The target is the head decoration protein from Bacteroidales.

Target sequence: MKNYGNSFNAESAGPVSVGRRSLWKSAREFYPGGAYLAVSETYPVGKTIPAGTPVSVDKPGGTPTFNSSTPDGLTYEDIYVGTDGATVTICTRGEIMVKRTDATITDAQKTALFGRITFINA

Starting binder sequence: SSYDEEEIKEIMKEVFEKMKKKYPDYSEEDIEEIVKSMKEQALEFVSKGLMTVEQIRARLMENVQ

Predicted starting complex, target first:
């Protein structure tokens, strides 16, 4: 069982259950302390943000900027904004199966992450 | 170009060796899979004109040291 950044110890499961395909081939490093997304007009309760979304953050636990052209990483898992906002886990190094996410990752964002994140067309 | 592809192959051999030192607890099979994916992405970026071979080398060497 692996913990990832601000992910909790939901330590019972591997990355893939029977009958599902994993988004991440490997997720090796995470932004320390993750980010915190507060409820706002742009991110109201009930808003979702797909796993694999480019994101930058200025400090541990800081406010994320989604779809930045200079991302620090990609969101590790889907984000669901609750009444207290959401904790954002950010993968900064790994391999992602891009056909398995609804997130849009531009060529500019891919080149900005090259060397840390590899984008597999699967 | 074939020269770019050959140079990228040589870069990936160096990256493979550096990754073995950086991640000694990873199996060689895991490192091979990662480097293969890096190579495929590097070839794509060069073919699209998004990065040069020199940029590929600089980026990868910075990130495996």
């Amino acid at each position: 069982m692996k913990n990832y950044g601000n992910s909790f110890n939901a330590e019972s499961a591997g990355p893939v259950s029977v009958g599902r395909r994993s988004l991440w081939k490997s997720a090796r490093e995470f932004y320390p302390g993750g980010a915190y997304l507060a409820v706002s007009e742009t991110y109201p309760v009930g808003k979702t943000i797909p796993a694999g979304t480019p994101v930058s953050v200025d400090k541990p636990g800081g406010t994320p900027t989604f779809n930045s052209s200079t991302p620090d990483g990609l969101t590790y898992e889907d984000i669901y904004v609750g009444t207290d906002g959401a904790t954002v886990t950010i993968c900064t190094r790994g391999e992602i199966m891009v056909k398995r996410t609804d997130a849009t990752i531009t060529d500019a964002q891919k080149t900005a992450l090259f060397g840390r994140i590899t984008f597999i067309n699967a | 170009s074939s020269y770019d592809e050959e140079e990228i192959k040589e870069i990936m051999k160096e990256v493979f060796e550096k990754m073995k030192k950086k991640y000694p607890d990873y199996s060689e099979e895991d490192i091979e899979e990662i480097v293969k994916s890096m190579k495929e992405q590097a070839l794509e970026f060069v073919s699209k004109g998004l990065m040069t071979v020199e940029q590929i080398r600089a980026r990868l060497m910075e990130n495996v040291q």

All structures and all effects on binding described here were computed with a model, and none was measured.

## Position 41

The first variant made the replacement Q41N in the binder's second helix, and computed binding went up. Glutamine had rested against F114 and F119 of the target. Asparagine, shorter by a methylene group, kept those contacts, touched the target's T118 and formed a hydrogen bond to the backbone of F119. Elsewhere, binder Y23 gained a hydrogen bond to target R28, and binder N63 met target R116. The shorter side chain probably placed its amide better against the target's strand. This variant became the parent sequence.

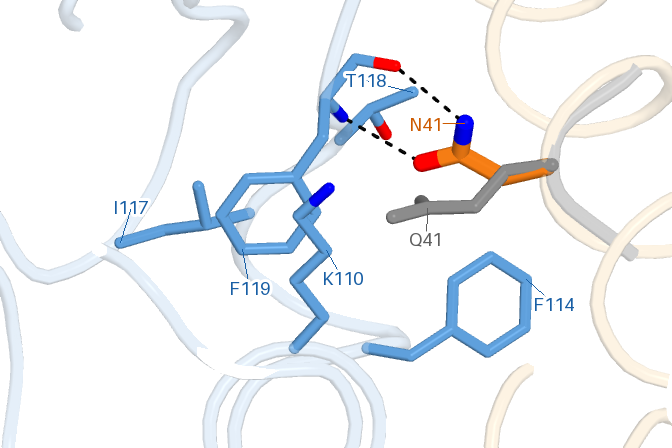
Q41N near target F114, T118 and F119, with the old side chain in gray, the new one in orange and target residues in blue. In every panel, a dashed line is a polar contact in that particular model; a bond that most other predictions lack is treated as absent in the text.

## Positions 37, 45 and 51

S37D, F45W and M51K came together and produced a large predicted loss. In the parent sequence, S37 lay against the target's I120, while F45 and M51 both covered its T111 and F114. The model could not place the variant reliably, so there were no new contacts to read. Charges beside greasy surfaces are costly, and tryptophan needs extra room, so any of the three could have contributed. None was kept.

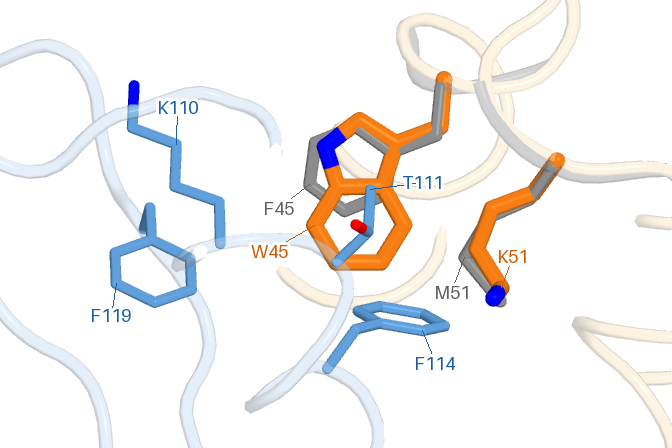
F45W and M51K near target K110, T111, F114 and F119, with the variant laid onto the earlier design's pose.

## Positions 9, 45 and 51

With K9I, F45L and M51L, the modelled interface improved. Position 9, in the first helix, had no lasting contact with the target as either residue. The leucines took over the existing contacts, L45 with target K110, T111 and F114, and L51 with T111 and F114.

The binder also shifted on the target. Its D30 formed a salt bridge with target K25 and its M38 reached T118, while its K22 moved away from the like-charged R93 and its Y26 left R28. Compact hydrophobic side chains may have allowed a better seating, though no single replacement could be credited. All three entered the parent sequence.

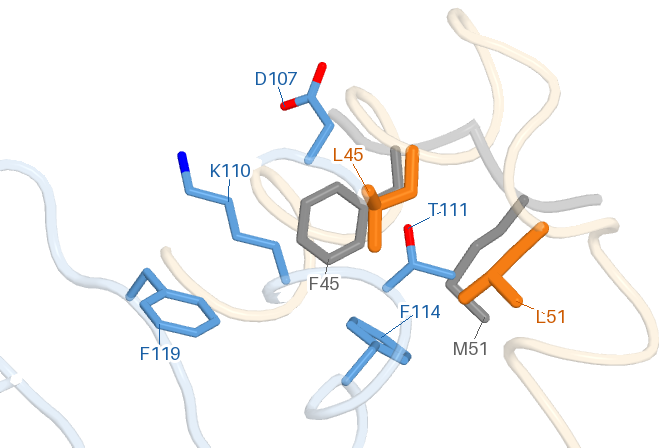
F45L and M51L beside target D107, K110, T111, F114 and F119.

## Positions 23, 50 and 60

The next variant combined Y23L, L50V and L60T, and computed binding went down. Leucine at binder position 23 still touched the target's R28 but lacked the hydroxyl for tyrosine's hydrogen bond. V50 contacted target T111 instead of D107, and T60 remained against F114, offering it a smaller, more polar surface. Binder L45 also lost target K110. New hydrogen bonds from binder Y26 and N63 apparently did not compensate, and the parent sequence stood.

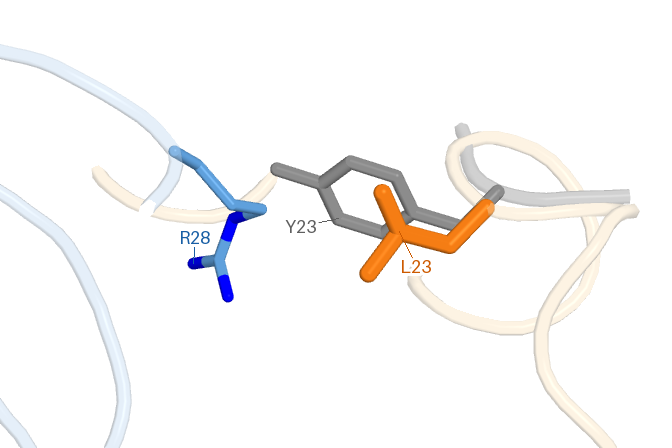
Y23L next to the target's R28.

## Positions 26, 37 and 38

Y26D, S37A and M38S together gave a predicted gain. Y26, in a binder loop, had been lying against the target's G14 and P15, whereas aspartate formed a salt bridge with its R28. A37 kept serine's contact with target I120, and S38 only grazed F114 and T118, where methionine had leaned on T118.

The gain came even though binder Y23 lost its hydrogen bond to R28 and the backbone of binder N63 lost one to target R93. The new charge pair was a plausible cause, but alanine also suits both a helix and a hydrophobic neighbour. The three were carried forward in the parent sequence.

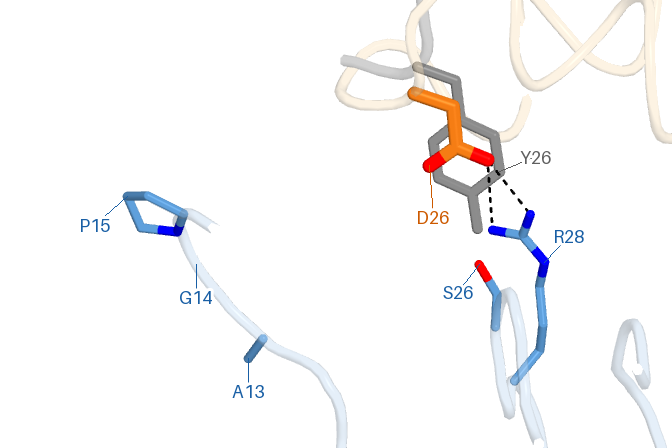
Y26D with target A13, G14, P15, S26 and R28.

## Positions 45, 48 and 51

The modelled interface deteriorated sharply with L45H, K48V and L51S. H45 stayed against the target's T111 and F114, even hydrogen bonding to T111, but no longer reached K110. V48 could not reproduce lysine's salt bridge to target D107, and binder L50 lost that residue too. S51 gave up leucine's hold on T111 and F114. A hydrogen bond seemed a poor exchange for so much hydrophobic cover and a charge pair, and the variant was dropped.

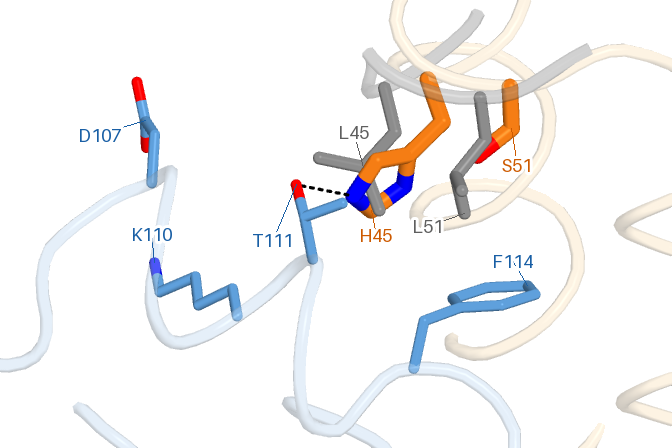
L45H and L51S facing target D107, K110, T111 and F114.

## Positions 34, 50 and 59

A variant carrying I34Q, L50Y and R59F showed a predicted loss. I34 had sat against the target's K25 and E95; glutamine kept E95, left K25 and hydrogen bonded to R28. Y50 added a contact with target T111, but binder L45 lost its own. In the third helix, R59 had hydrogen bonded to the target backbone at T111 and F114, and phenylalanine, which has no donor in its side chain, merely touched F114. Losing that anchor may have mattered, although it was not tested alone. The parent sequence was retained.

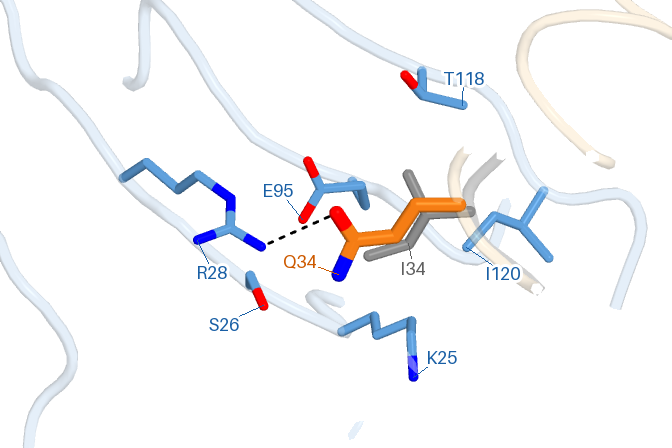
I34Q among target K25, S26, R28, E95, T118 and I120.

## Positions 33, 42 and 56

After E33R, A42K and I56K, computed binding fell steeply. E33 had made a salt bridge with the target's K25, and A42 and I56 had both bordered its F114. No dependable placement emerged for the variant. Judging from the parent structure, arginine would have faced a like charge, and the lysines would have crowded charged groups around an aromatic ring. These replacements were discarded.

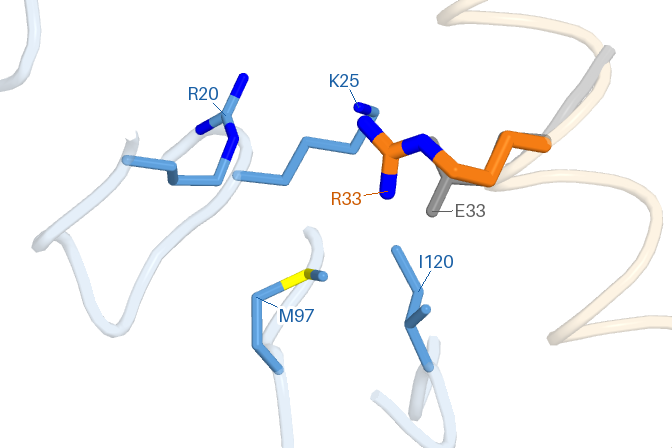
E33R near target R20, K25, M97 and I120, with the variant laid onto the earlier design's pose.

## Position 7

E7K left computed binding essentially unchanged. Neither glutamate nor lysine at this position in the binder's first helix made a persistent contact with the target, which probably explained why reversing the charge mattered so little. The parent sequence kept E7.

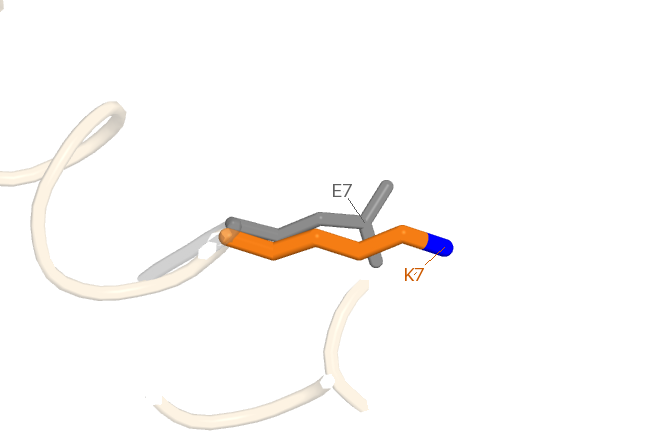
E7K, with no target residue close enough to be drawn.

## Positions 30, 33 and 60

When D30F, E33H and L60Y were combined, the modelled interface deteriorated. Binder D30 and E33 had each paired with the positive charge of target K25. F30 lay against the target's K25 and S26 without offering a countercharge, and H33 lost touch altogether. Y60 no longer met target F114, and binder L45 slipped off K110 and T111. Both the charged and the hydrophobic patch thus appeared to suffer, despite a new hydrogen bond from binder S38 to target T118. Nothing was carried forward.

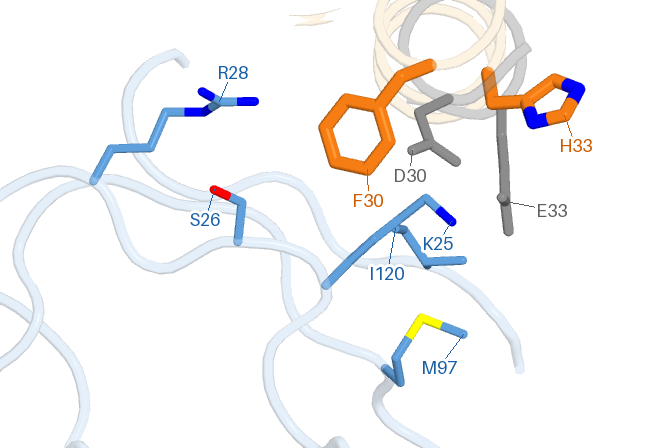
D30F and E33H near target K25, S26, R28, M97 and I120.

## Position 37

A37N brought neither a predicted gain nor a loss. Asparagine preserved alanine's contact with the target's I120 and added a hydrogen bond to the backbone of its N121, while binder I34 picked up target T118. The added contacts did not explain the flat result, though a polar group must shed water to make such a bond and can simply break even. Alanine stayed.

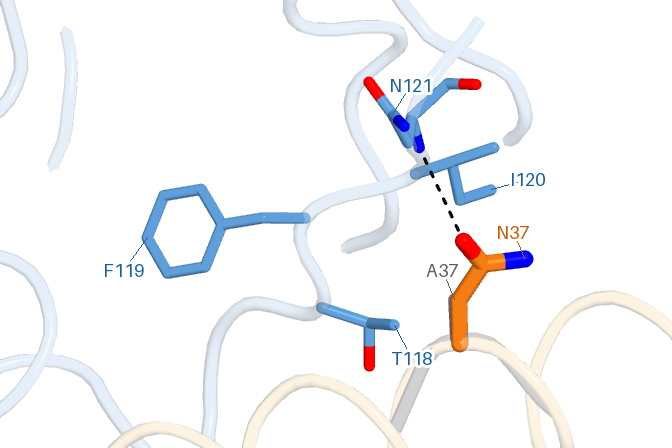
A37N alongside target T118, F119, I120 and N121.

## Position 26

Computed binding went down with D26K. The salt bridge to the target's R28 disappeared, and lysine found no stable partner. Binder Y23 regained its hydrogen bond to R28, but binder D30 loosened against target K25, and N63 rearranged its contacts. Because this replacement stood alone, it showed a modelled preference for aspartate over lysine here, most likely because of the arginine opposite. D26 remained in the parent sequence.

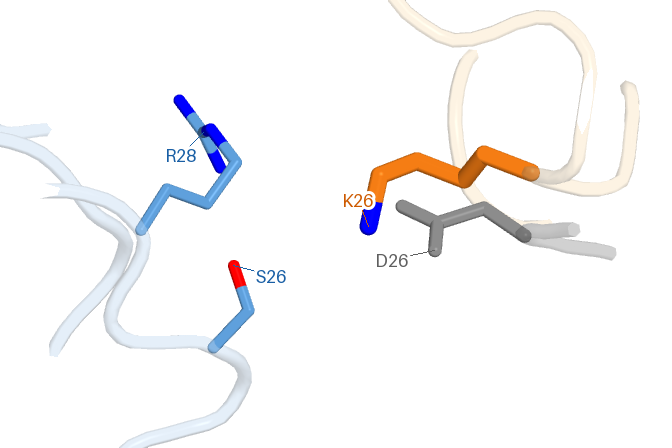
D26K beside target S26 and R28.

## Position 48

With K48H, the modelled interface held level. Lysine had formed a salt bridge with the target's D107, which histidine only brushed, and binder L45 lost target K110. That salt bridge therefore seemed dispensable, suggesting that the earlier large loss with L45H, K48V and L51S involved more than its removal. The variant was not adopted.

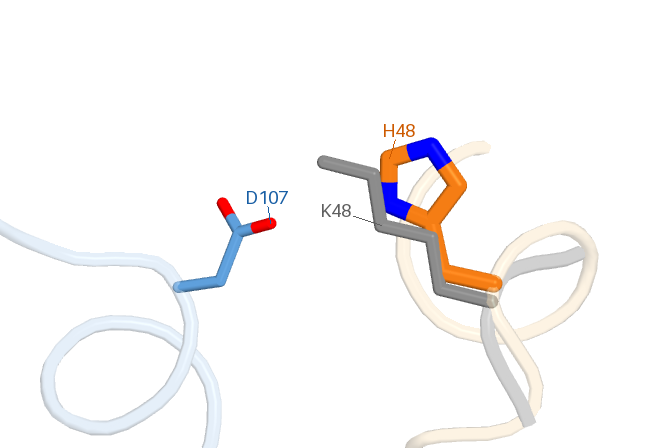
K48H next to the target's D107.

## Position 56

I56L made no appreciable difference to computed binding. Leucine rested on the target's F114 as isoleucine had, although binder R59 lost its hydrogen bond to the F114 backbone. A hydrophobic side chain of the same size apparently served about as well, and the parent sequence kept I56.

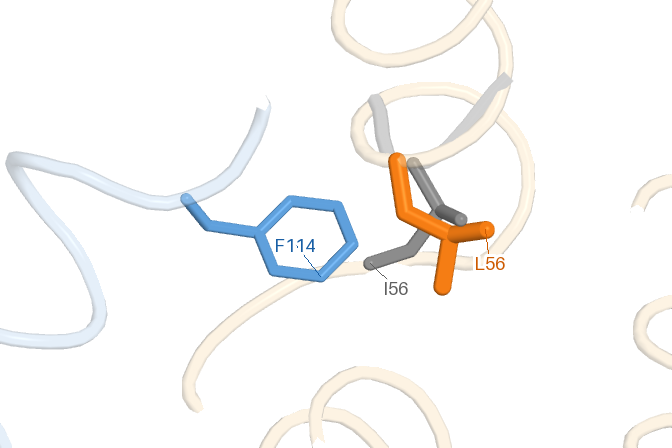
I56L against the target's F114.

## Positions 26, 34 and 42

A large predicted loss followed D26I, I34S and A42D. The model found no trustworthy arrangement for the complex, so only the old contacts offered clues. Isoleucine could not replace the salt bridge to target R28, serine offered less surface to K25 and E95, and aspartate put a charge where alanine had adjoined F114. Both charged residues tried at binder position 42 had now accompanied a collapse, though always with other replacements. The variant was set aside.

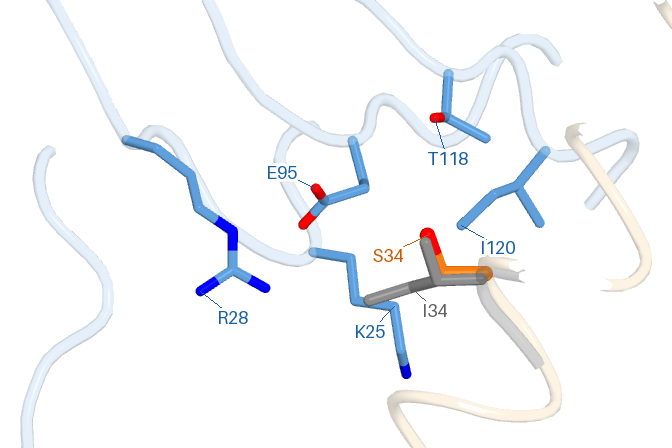
I34S near target K25, R28, E95, T118 and I120, with the variant laid onto the earlier design's pose.

## Position 23

Computed binding stayed about where it was with Y23R. Like tyrosine, arginine lay against the target's R28, and it also formed a salt bridge with target E95. However, it brought a positive charge close to R28, and binder D26 lost its salt bridge to that residue. These effects may have cancelled. Y23 was retained.

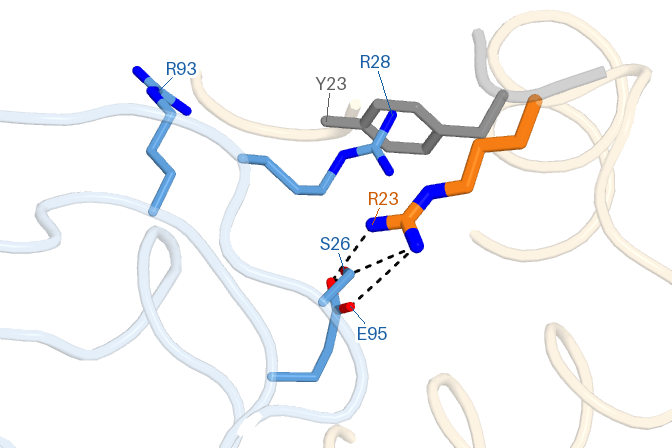
Y23R among target S26, R28, R93 and E95.

## Positions 30, 34 and 51

The combination of D30S, I34F and L51M lowered computed binding. S30 made no lasting contact where aspartate had paired with the target's K25, and F34 kept target E95 but also left K25. M51 covered target T111 and F114 much as leucine had. Binder A37 lost target I120, and binder L45 lost K110. The weaker hold on K25 or the bulk of phenylalanine could have been responsible. The parent sequence stayed in place.

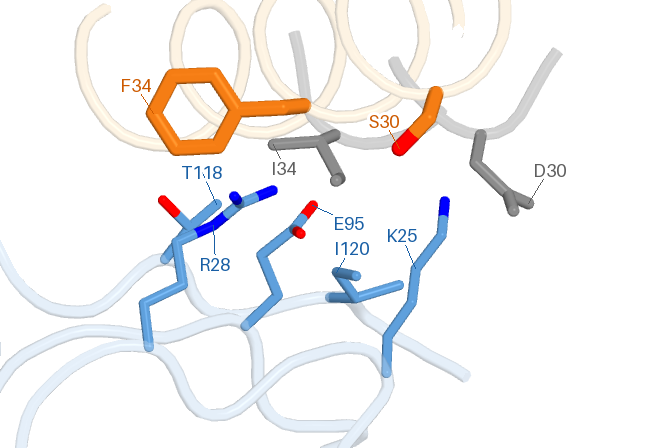
I34F and D30S near target K25, R28, E95, T118 and I120.

## Position 30

D30E left the modelled interface about as good as before. The longer glutamate only skimmed the target's K25 instead of forming aspartate's salt bridge, and binder E33 lost its close packing against that lysine. Keeping a negative charge nearby may have sufficed even without a tight pair. The replacement was not taken up.

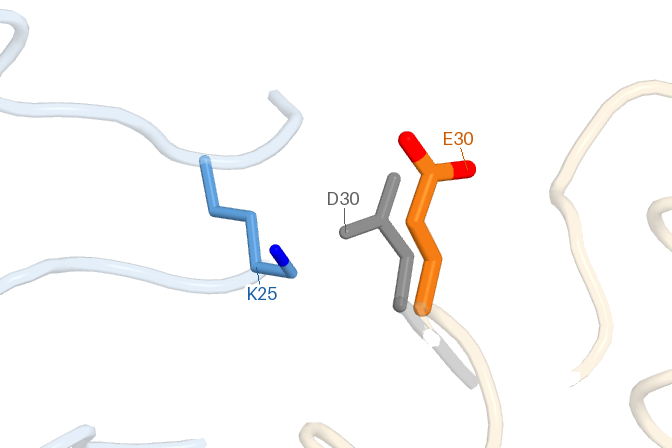
D30E beside the target's K25.

## What the predictions favor

The best design carried K9I, Y26D, S37A, M38S, Q41N, F45L and M51L. Its computed binding was far better than the starting design's, and its interface was modelled with confidence.

Final binder sequence: SSYDEEEIIEIMKEVFEKMKKKYPDDSEEDIEEIVKASKENALELVSKGLLTVEQIRARLMENVQ

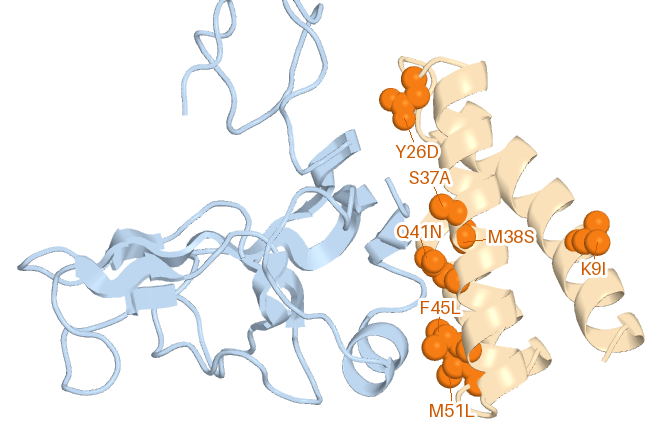
The whole final complex, with the target in pale blue, the binder in pale orange and side chains that differ from the start as orange spheres.

The predictions favor a hydrophobic cradle around the target's F114 and neighbouring T111, with leucine at binder positions 45, 51 and 60, isoleucine or leucine at 56, and a small alanine at 42. Around it, they favor polar groups that reach the target's backbone: N41 to F119, R59 to T111 and F114, and N63 to G115. Only N41 among these was tested alone.

Facing the target's R28 and K25, the predictions favor acidic side chains at binder positions 26, 30 and 33, with either aspartate or glutamate at 30. Isoleucine at 34 was never bettered. There was more latitude at binder positions 7, 23, 37 and 48, where single replacements changed little.

The clearest thing to avoid is lysine at position 26, opposite the target's R28. The combined variants also argue, less directly, against removing the acids near target K25 and against putting charged or polar side chains into the cradle around F114.